The binder covers a largely helical patch on a helix-turn-helix protein from Pontibacter. This surface offers an exposed tryptophan for nonpolar packing, a serine and a glutamine for hydrogen bonds, and an arginine and a lysine whose positive tips sit on long carbon stems. The binder is a nanobody, and both chains are numbered sequentially. All structures and binding effects described here are computed, not measured.

Target: MIFVIVSSCSVVKQREELLKALGIKIKEARIAKGLSHVQLASEADIAVSQVWRIETGKVNVTVVTLYAIADALDVSIYELLDSSRRGI

Starting nanobody: QVQLQESGGGSVQAGGSLRLSCVASGSIFSLDNMDWYRQAPGKQRELVAGIFSDGTTFYGDFVKGRFTISRDNAKNTVYLQMDSLKPEDTAVYYCAAIREGSPDGDPDYWGHGTQVTVSS

Predicted starting complex, target first:
Amino acid sequence: MIFVIVSSCSVVKQREELLKALGIKIKEARIAKGLSHVQLASEADIAVSQVWRIETGKVNVTVVTLYAIADALDVSIYELLDSSRRGI
Amino acid sequence: QVQLQESGGGSVQAGGSLRLSCVASGSIFSLDNMDWYRQAPGKQRELVAGIFSDGTTFYGDFVKGRFTISRDNAKNTVYLQMDSLKPEDTAVYYCAAIREGSPDGDPDYWGHGTQVTVSS
Repeated sequence: MIFVIVSSCSVVKQREELLKALGIKIKEARIAKGLSHVQLASEADIAVSQVWRIETGKVNVTVVTLYAIADALDVSIYELLDSSRRGI
Repeated sequence: QVQLQESGGGSVQAGGSLRLSCVASGSIFSLDNMDWYRQAPGKQRELVAGIFSDGTTFYGDFVKGRFTISRDNAKNTVYLQMDSLKPEDTAVYYCAAIREGSPDGDPDYWGHGTQVTVSS
């Protein structure tokens, strides 16, 4: 029995969907805390445009930056990464 | 390794329009996105607009639909169309570029700036 695995396109779509879902979670948490983009950027020590890039899923955020964002938002990394990607 | 050159600045009456251009040269395929910033006398430099390689755009809060960023990939040029200009838009406008993989998104490259003056 021969198994054919076709996964390369699926991996790319999963990455893009993960980054978009993460961006949505970050945006929701920022609004809930009442922070502007400028204020989150200042708290996380990143450029304002980087907050926009992260929230729109345009950048593969570093782990260090993600921890800084989570700390600025007073949420756990689990909350940012949770369930929005169920099934992937 | 990336050079940015702005043009299109000048003086205009309130309510008028200007189009700024930024031509990028050098190692441009390593760039993630390009932004416009401005700095008025006595103020900190502030984000005006940005555009990603896929054409997605974002704008600073003060823009309120008056400015439009666009790009022409064949010319390696990013534009800022500024309409309904007000005296408070008077500033030096800077083109900036960010390398792919930038950890904090600080611009890696800056142009020399172009003066925009809006008289009442």

At the start, the binder's CDR1 meets target R53 through D32 and N33. CDR2 spans target S49, W52, R53 and K58, while the CDR3 backbone hydrogen-bonds to target A47 and Q50. Every substitution is in the binder, and each mutant is built on and compared with the best design so far.

## Mutant 1

With F58→L in CDR2 and G105→S in CDR3, predicted binding is reduced. Binder F58 originally packs against target S49 and W52, while G105 grazes A47, S49, Q50 and R53. The mutant has no reliable pose, so losing the aromatic ring is only a possible cause.

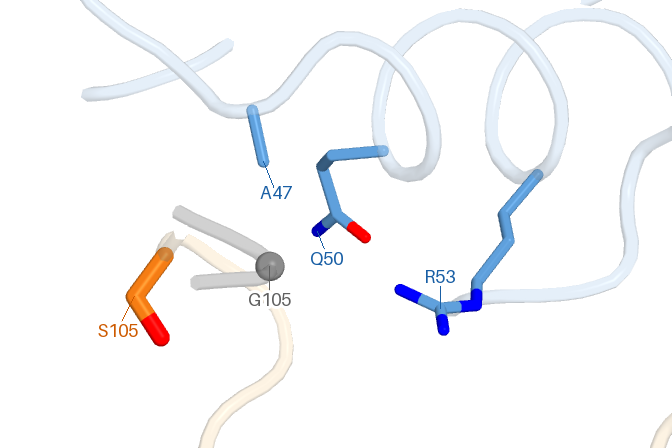
G105→S, with the old residue in gray, the new one in orange, and target A47, Q50 and R53 in blue. Each close-up shows one of several predicted models, with close polar atoms joined by dashes; the discussion ignores those that don't recur across predictions.

## Mutant 2

The calculation disfavors N33→Q in CDR1 together with G105→F. Binder N33 both hydrogen-bonds to and packs on target R53. A longer amide might misplace that bond, or phenylalanine might crowd the glycine's site, but the modelled complex is too uncertain to say.

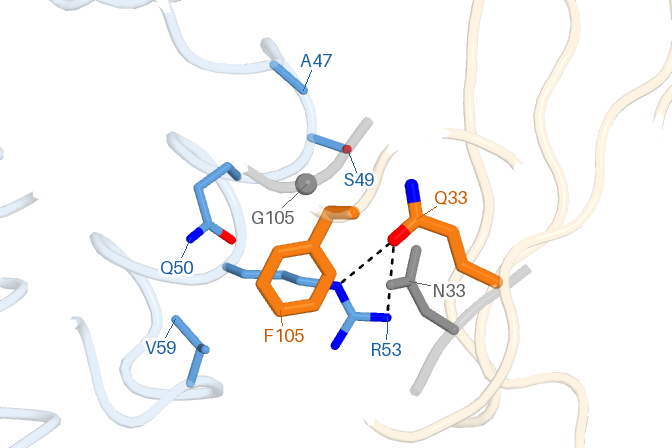
G105→F and N33→Q, with target A47, S49, Q50, R53 and V59.

## Mutant 3

Combining F52→W and F58→N in CDR2 gives weaker predicted binding. Binder F52 rests on target R53 and K58, and binder F58 on S49 and W52. One ring grows and the other gives way to a small amide, disturbing both packing sites at once. No dependable pose emerges.

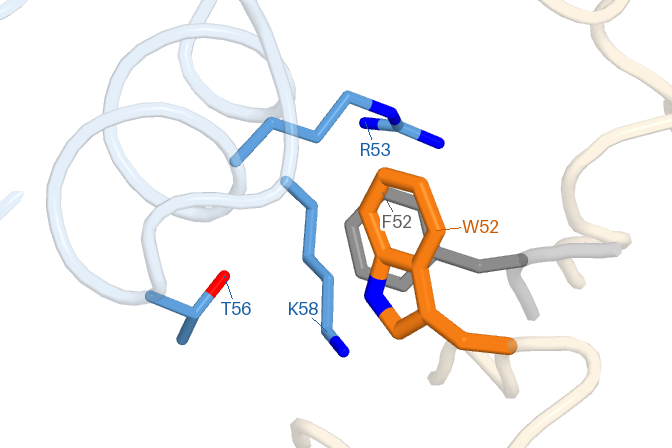
F52→W, with target R53, T56 and K58.

## Mutant 4

After I98→W and S102→H in CDR3, predicted binding is essentially unchanged. Tryptophan packs on target R53, which isoleucine only brushes. However, binder position 102 gives up its backbone hydrogen bond to Q50 and merely grazes T62, and binder D104 loses its backbone bond to A47. Gains and losses may cancel, and the starting design stays.

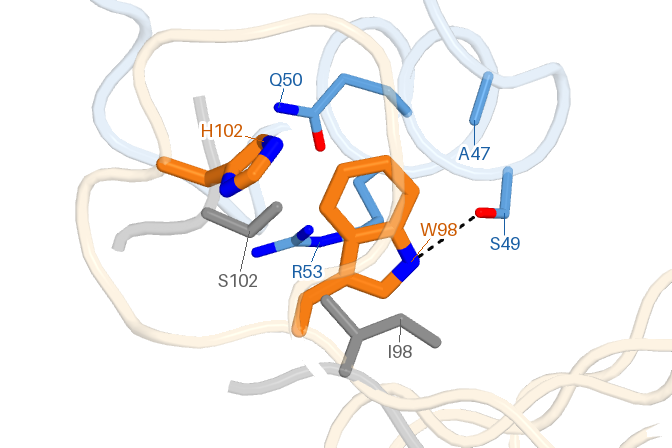
I98→W and S102→H, with target A47, S49, Q50 and R53.

## Mutant 5

D35→T in CDR1 and Y59→H in CDR2 leave predicted binding about the same. Binder position 35 loses its faint touch on target S49, and position 59 still only skims W52. Other contacts reshuffle: binder D61 gains a hydrogen bond to the backbone of target H37, while binder D104 loses its bond to A47. Neither substitution is kept.

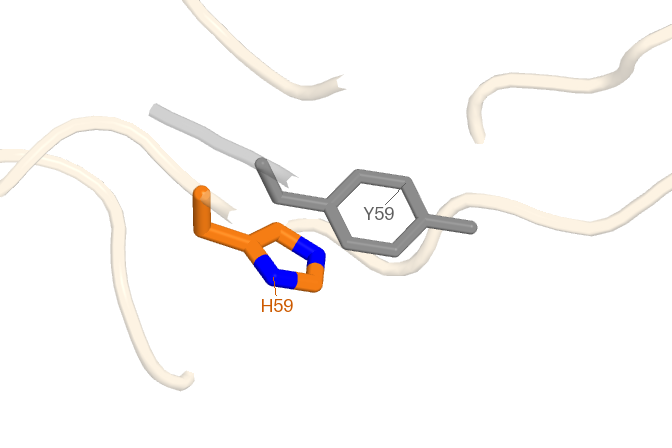
Y59→H, with no target residue near enough to be drawn.

## Mutant 6

Predicted binding is weaker with F52→V, D54→S and F58→L. These remove the binder's rings from target R53, K58, S49 and W52, along with the aspartate that forms a salt bridge to target K58. CDR2 may be left with too little grip, although the pose is too uncertain to check.

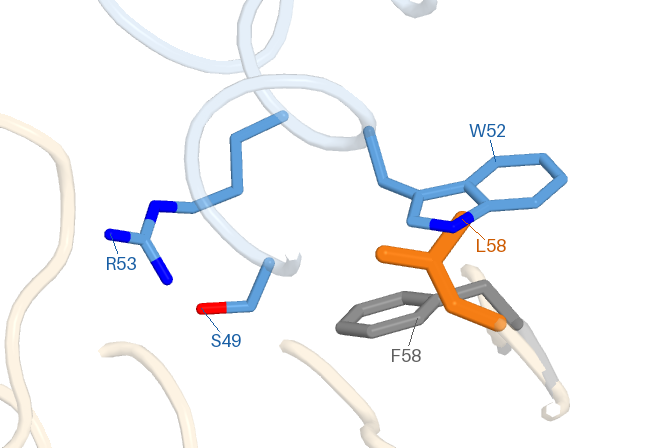
F58→L laid onto the earlier design's pose, with target S49, W52 and R53.

## Mutant 7

The pair D35→Y and Y59→M makes no real difference to predicted binding. Tyrosine now packs on target S49, and methionine stays at the fringe of W52. Meanwhile binder F58 loses contact with S49, D32 loses its salt bridge to target R53, and D104 its bond to A47. The new packing seems only to replace other contacts, and the pair is dropped.

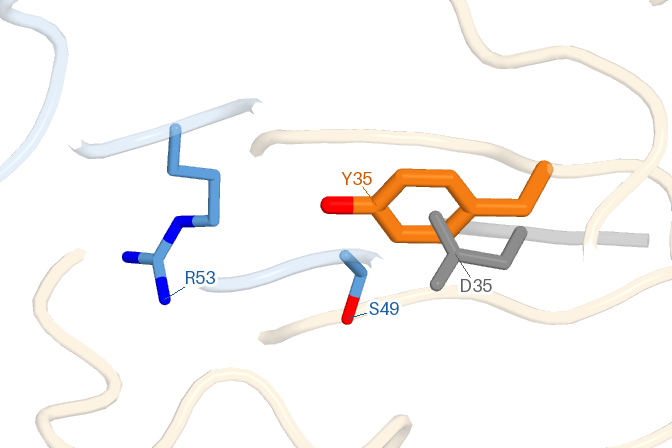
D35→Y, with target S49 and R53.

## Mutant 8

D35→R, T56→Q and F58→W are disfavored by the calculation, which finds no convincing pose. Binder T56 originally hydrogen-bonds to and packs on target K58, and glutamine may overreach. Arginine brings positive charge toward an already basic patch, while tryptophan may be too bulky beside target W52. Any of these could contribute.

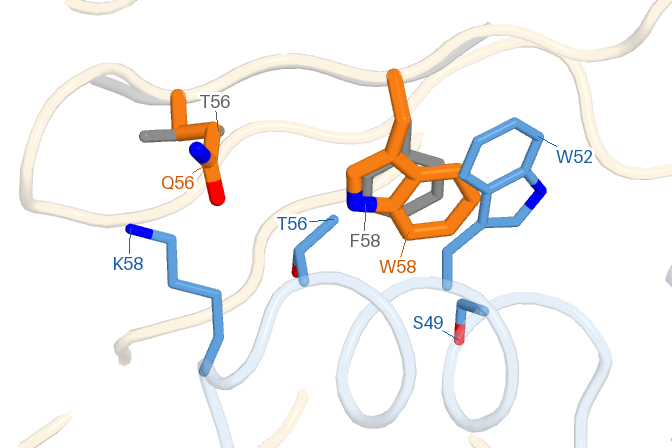
T56→Q and F58→W laid onto the earlier design's pose, with target S49, W52, T56 and K58.

## Mutant 9

With D35→Y, F58→L and I98→F, predicted binding is reduced and the pose is unreliable. Aromatic residues at binder positions 35 and 98, which lightly touch target S49 and R53, were tolerated in mutants 7 and 4. Suspicion therefore falls on replacing binder F58 beside target W52, though that substitution is never tested alone.

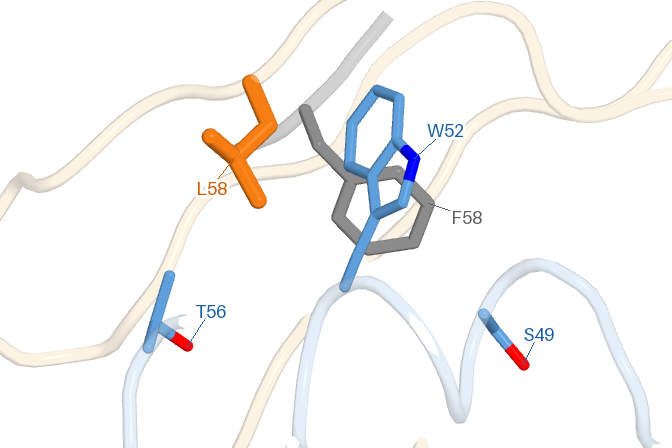
F58→L, with target S49, W52 and T56.

## Mutant 10

L31→I in CDR1 and F52→L improve predicted binding. Binder position 31 has no lasting target contact before or after. Leucine at 52 packs on target R53 and K58 as phenylalanine does, so their carbon stems evidently need no aromatic partner. Binder L47 gains packing on S49, while D32 loses its salt bridge to R53. These contacts do not clearly explain the gain, but both substitutions enter the best design so far.

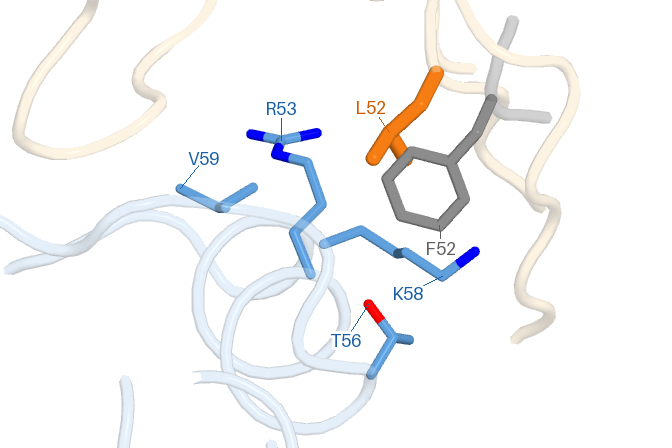
F52→L, with target R53, T56, K58 and V59.

## Mutant 11

For D54→G with T56→N, predicted binding is weaker. Binder D54 supplies a salt bridge and binder T56 a hydrogen bond to the same target lysine, K58. Changing both partners together may loosen this edge of CDR2, but no trustworthy pose is available to confirm it.

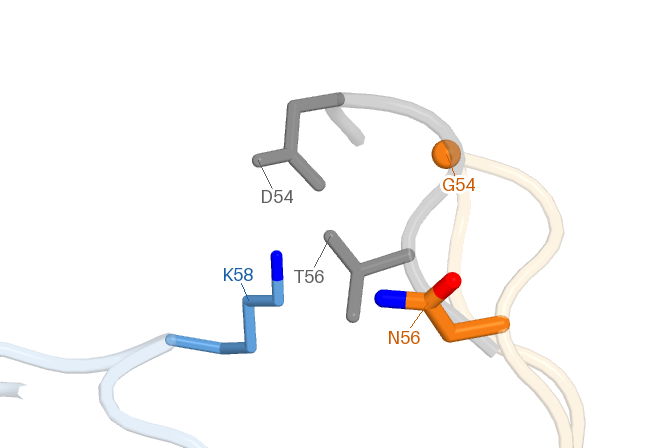
T56→N and D54→G, with target K58.

## Mutant 12

The calculation favors D32→L, N33→A and F58→Y. Binder position 32, by now without a steady contact, gains nonpolar packing on target V59, and alanine at 33 still packs on R53. Tyrosine keeps a ring against target W52 and R53 and adds a hydrogen bond to R53, though it leaves S49.

Elsewhere, binder Y37 hydrogen-bonds to S49, binder L47 packs on W52, and binder T56 meets target T56. These gains apparently outweigh the loss of CDR3 backbone bonds to Q50. All three substitutions are carried forward, sharing the credit.

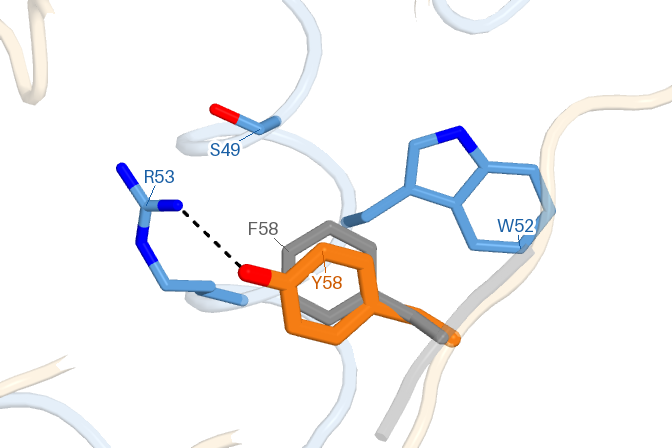
F58→Y, with target S49, W52 and R53.

## Mutant 13

Y58→Q with D106→L in CDR3 reduces predicted binding. Glutamine still lies against target W52 but loses both the packing and the hydrogen bond to R53. The binder's L32–V59 and Y37–S49 contacts with the target also disappear. Leucine at 106 packs on target A47, which aspartate barely reaches, yet this seems too little to compensate.

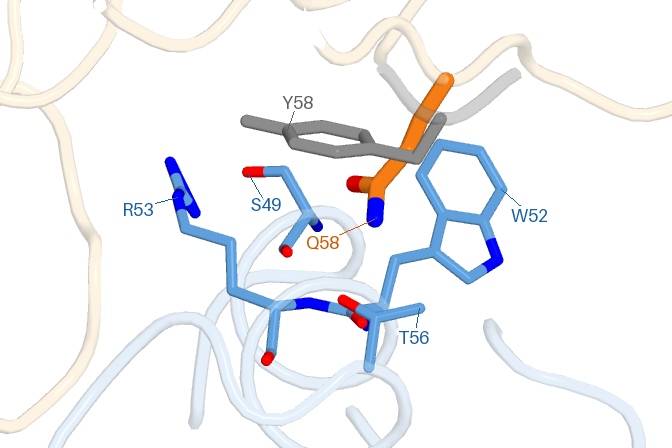
Y58→Q, with target S49, W52, R53 and T56.

## Mutant 14

Predicted binding is stronger with S53→R in CDR2 and G105→D. Binder position 53 makes no steady contact in either form. Position 105 loses the backbone hydrogen bond it has by now formed to target R53, and the aspartate only grazes A47.

The benefit may be indirect. Binder P103 now bonds to target R53 through its backbone, Y58 packs on target T56, and D61 packs on target W52. Some contacts vanish, including binder D54's salt bridge to K58 and L32's packing on V59. This mutant becomes the best design so far.

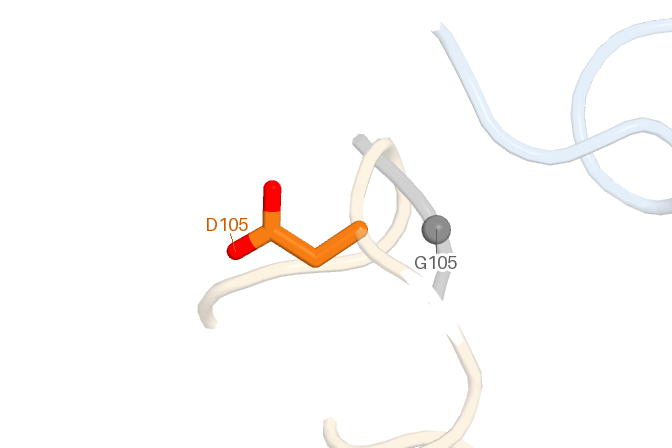
G105→D, with the old binder laid onto the new pose and no target residue near enough to be drawn.

## Mutant 15

L32→H, L52→F and D104→Q make predicted binding much weaker, and the pose shifts. Binder D104 is an anchor, packing on target I46 and T65, pairing backbones with A47, and hydrogen-bonding to Q50 and T65. Glutamine replaces all this with a backbone bond to target R53.

Histidine at 32 has no stable contact, and phenylalanine at 52 trades target V59 for T56. The salt bridge from binder D54 to K58 returns without rescuing the design. The lost anchor is the likeliest cause.

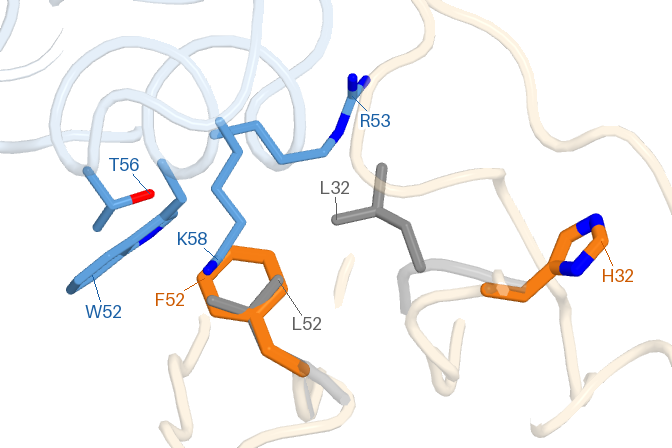
L52→F and L32→H, with the old binder laid onto the new pose, beside target W52, R53, T56 and K58.

## Mutant 16

T56→R and P103→T are strongly disfavored by the calculation, leaving no credible pose. Binder T56 packs on target T56 and K58, where an arginine could meet crowding and charge repulsion. Replacing the rigid proline may also unsettle the CDR3 backbone that bonds to target R53.

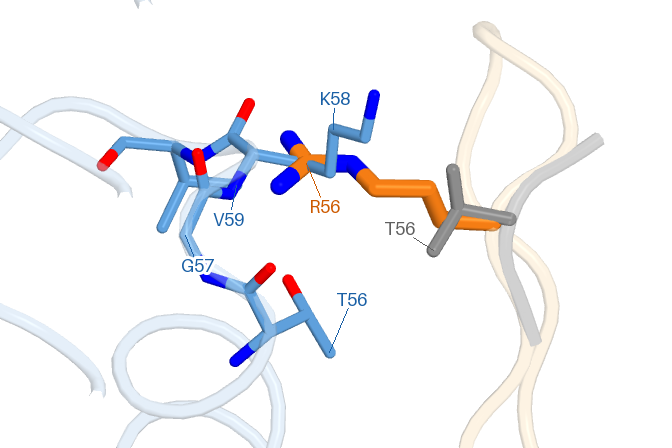
T56→R laid onto the earlier design's pose, with target T56, G57, K58 and V59.

## Mutant 17

With P103→D and D105→Y, predicted binding is reduced. Aspartate at 103 keeps the backbone bond to target R53 and adds packing and a hydrogen bond to Q50, while position 105 still only brushes A47. The contacts do not explain the decline. Proline may help by holding the loop in shape.

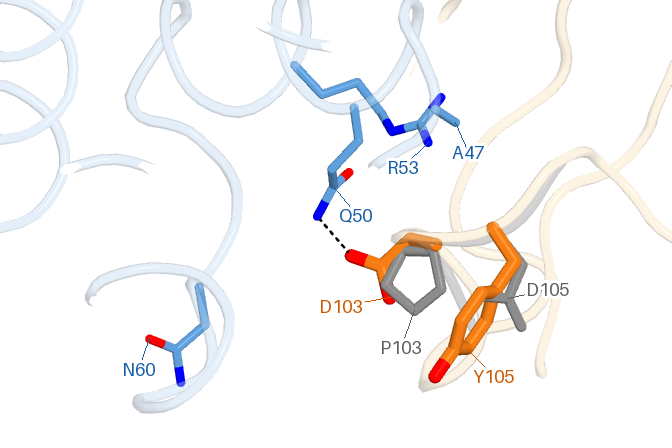
P103→D and D105→Y, with target A47, Q50, R53 and N60.

## Mutant 18

Y58→K with D104→L gives far weaker predicted binding and no reliable pose. Lysine removes the ring against target W52, R53 and T56 and puts positive charge near R53. Leucine resembles aspartate in shape, but its side chain cannot hydrogen-bond to target Q50 or T65. Either loss could be serious.

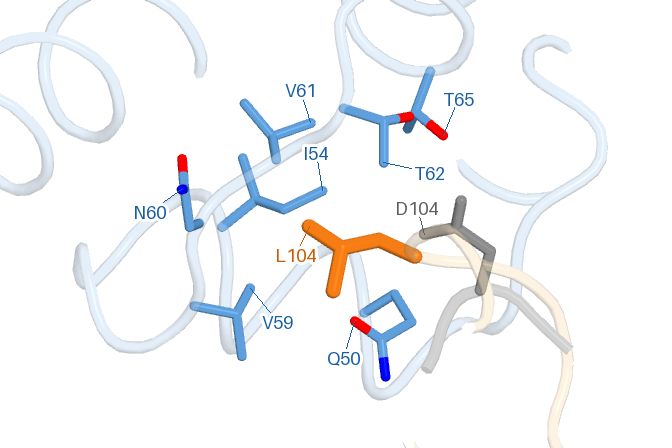
D104→L, with target Q50, I54, V59, N60, V61, T62 and T65.

## What the predictions favor

The best design overall is mutant 14, carrying L31→I, D32→L, N33→A, F52→L, S53→R, F58→Y and G105→D. Its predicted binding is far stronger than the starting design's, and its modelled interface is confident.

Final nanobody: QVQLQESGGGSVQAGGSLRLSCVASGSIFSILAMDWYRQAPGKQRELVAGILRDGTTYYGDFVKGRFTISRDNAKNTVYLQMDSLKPEDTAVYYCAAIREGSPDDDPDYWGHGTQVTVSS

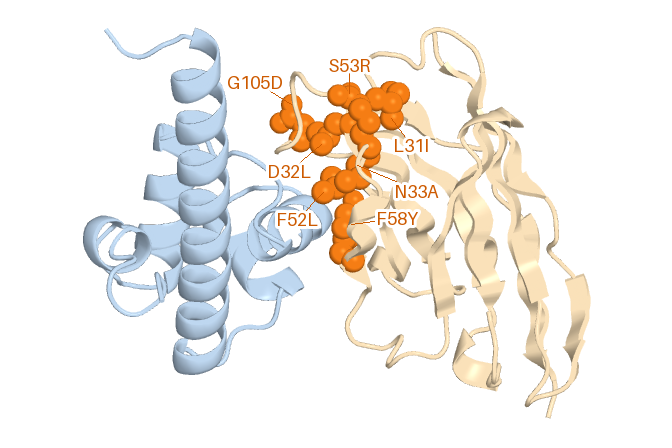
The final complex, with the target in pale blue, the binder in pale orange, and side chains that differ from the start as orange spheres.

The predictions favor a binder that surrounds target R53, with L52, Y58 and I98 packing on it, Y58 and the P103 backbone hydrogen-bonding to it, and D35 forming a salt bridge. Alongside, binder Y58, L47 and D61 cover target W52, while binder D35 and Y37 hydrogen-bond to S49. A second anchor, binder D104, engages target I46, A47, Q50 and T65.

The preferred side chains are tyrosine at binder position 58, for its ring and hydroxyl, a medium-sized nonpolar leucine at 52, a compact threonine at 56, proline at 103 and a short, hydrogen-bonding aspartate at 104. Because substitutions always come in groups, each preference is an inference.

The calculations argue against replacing the ring at 58 with a nonaromatic residue or tryptophan, giving up D104, or placing positive side chains against target R53 and K58. They also warn against chasing individual contacts, since added packing or a restored salt bridge can accompany weaker predicted binding.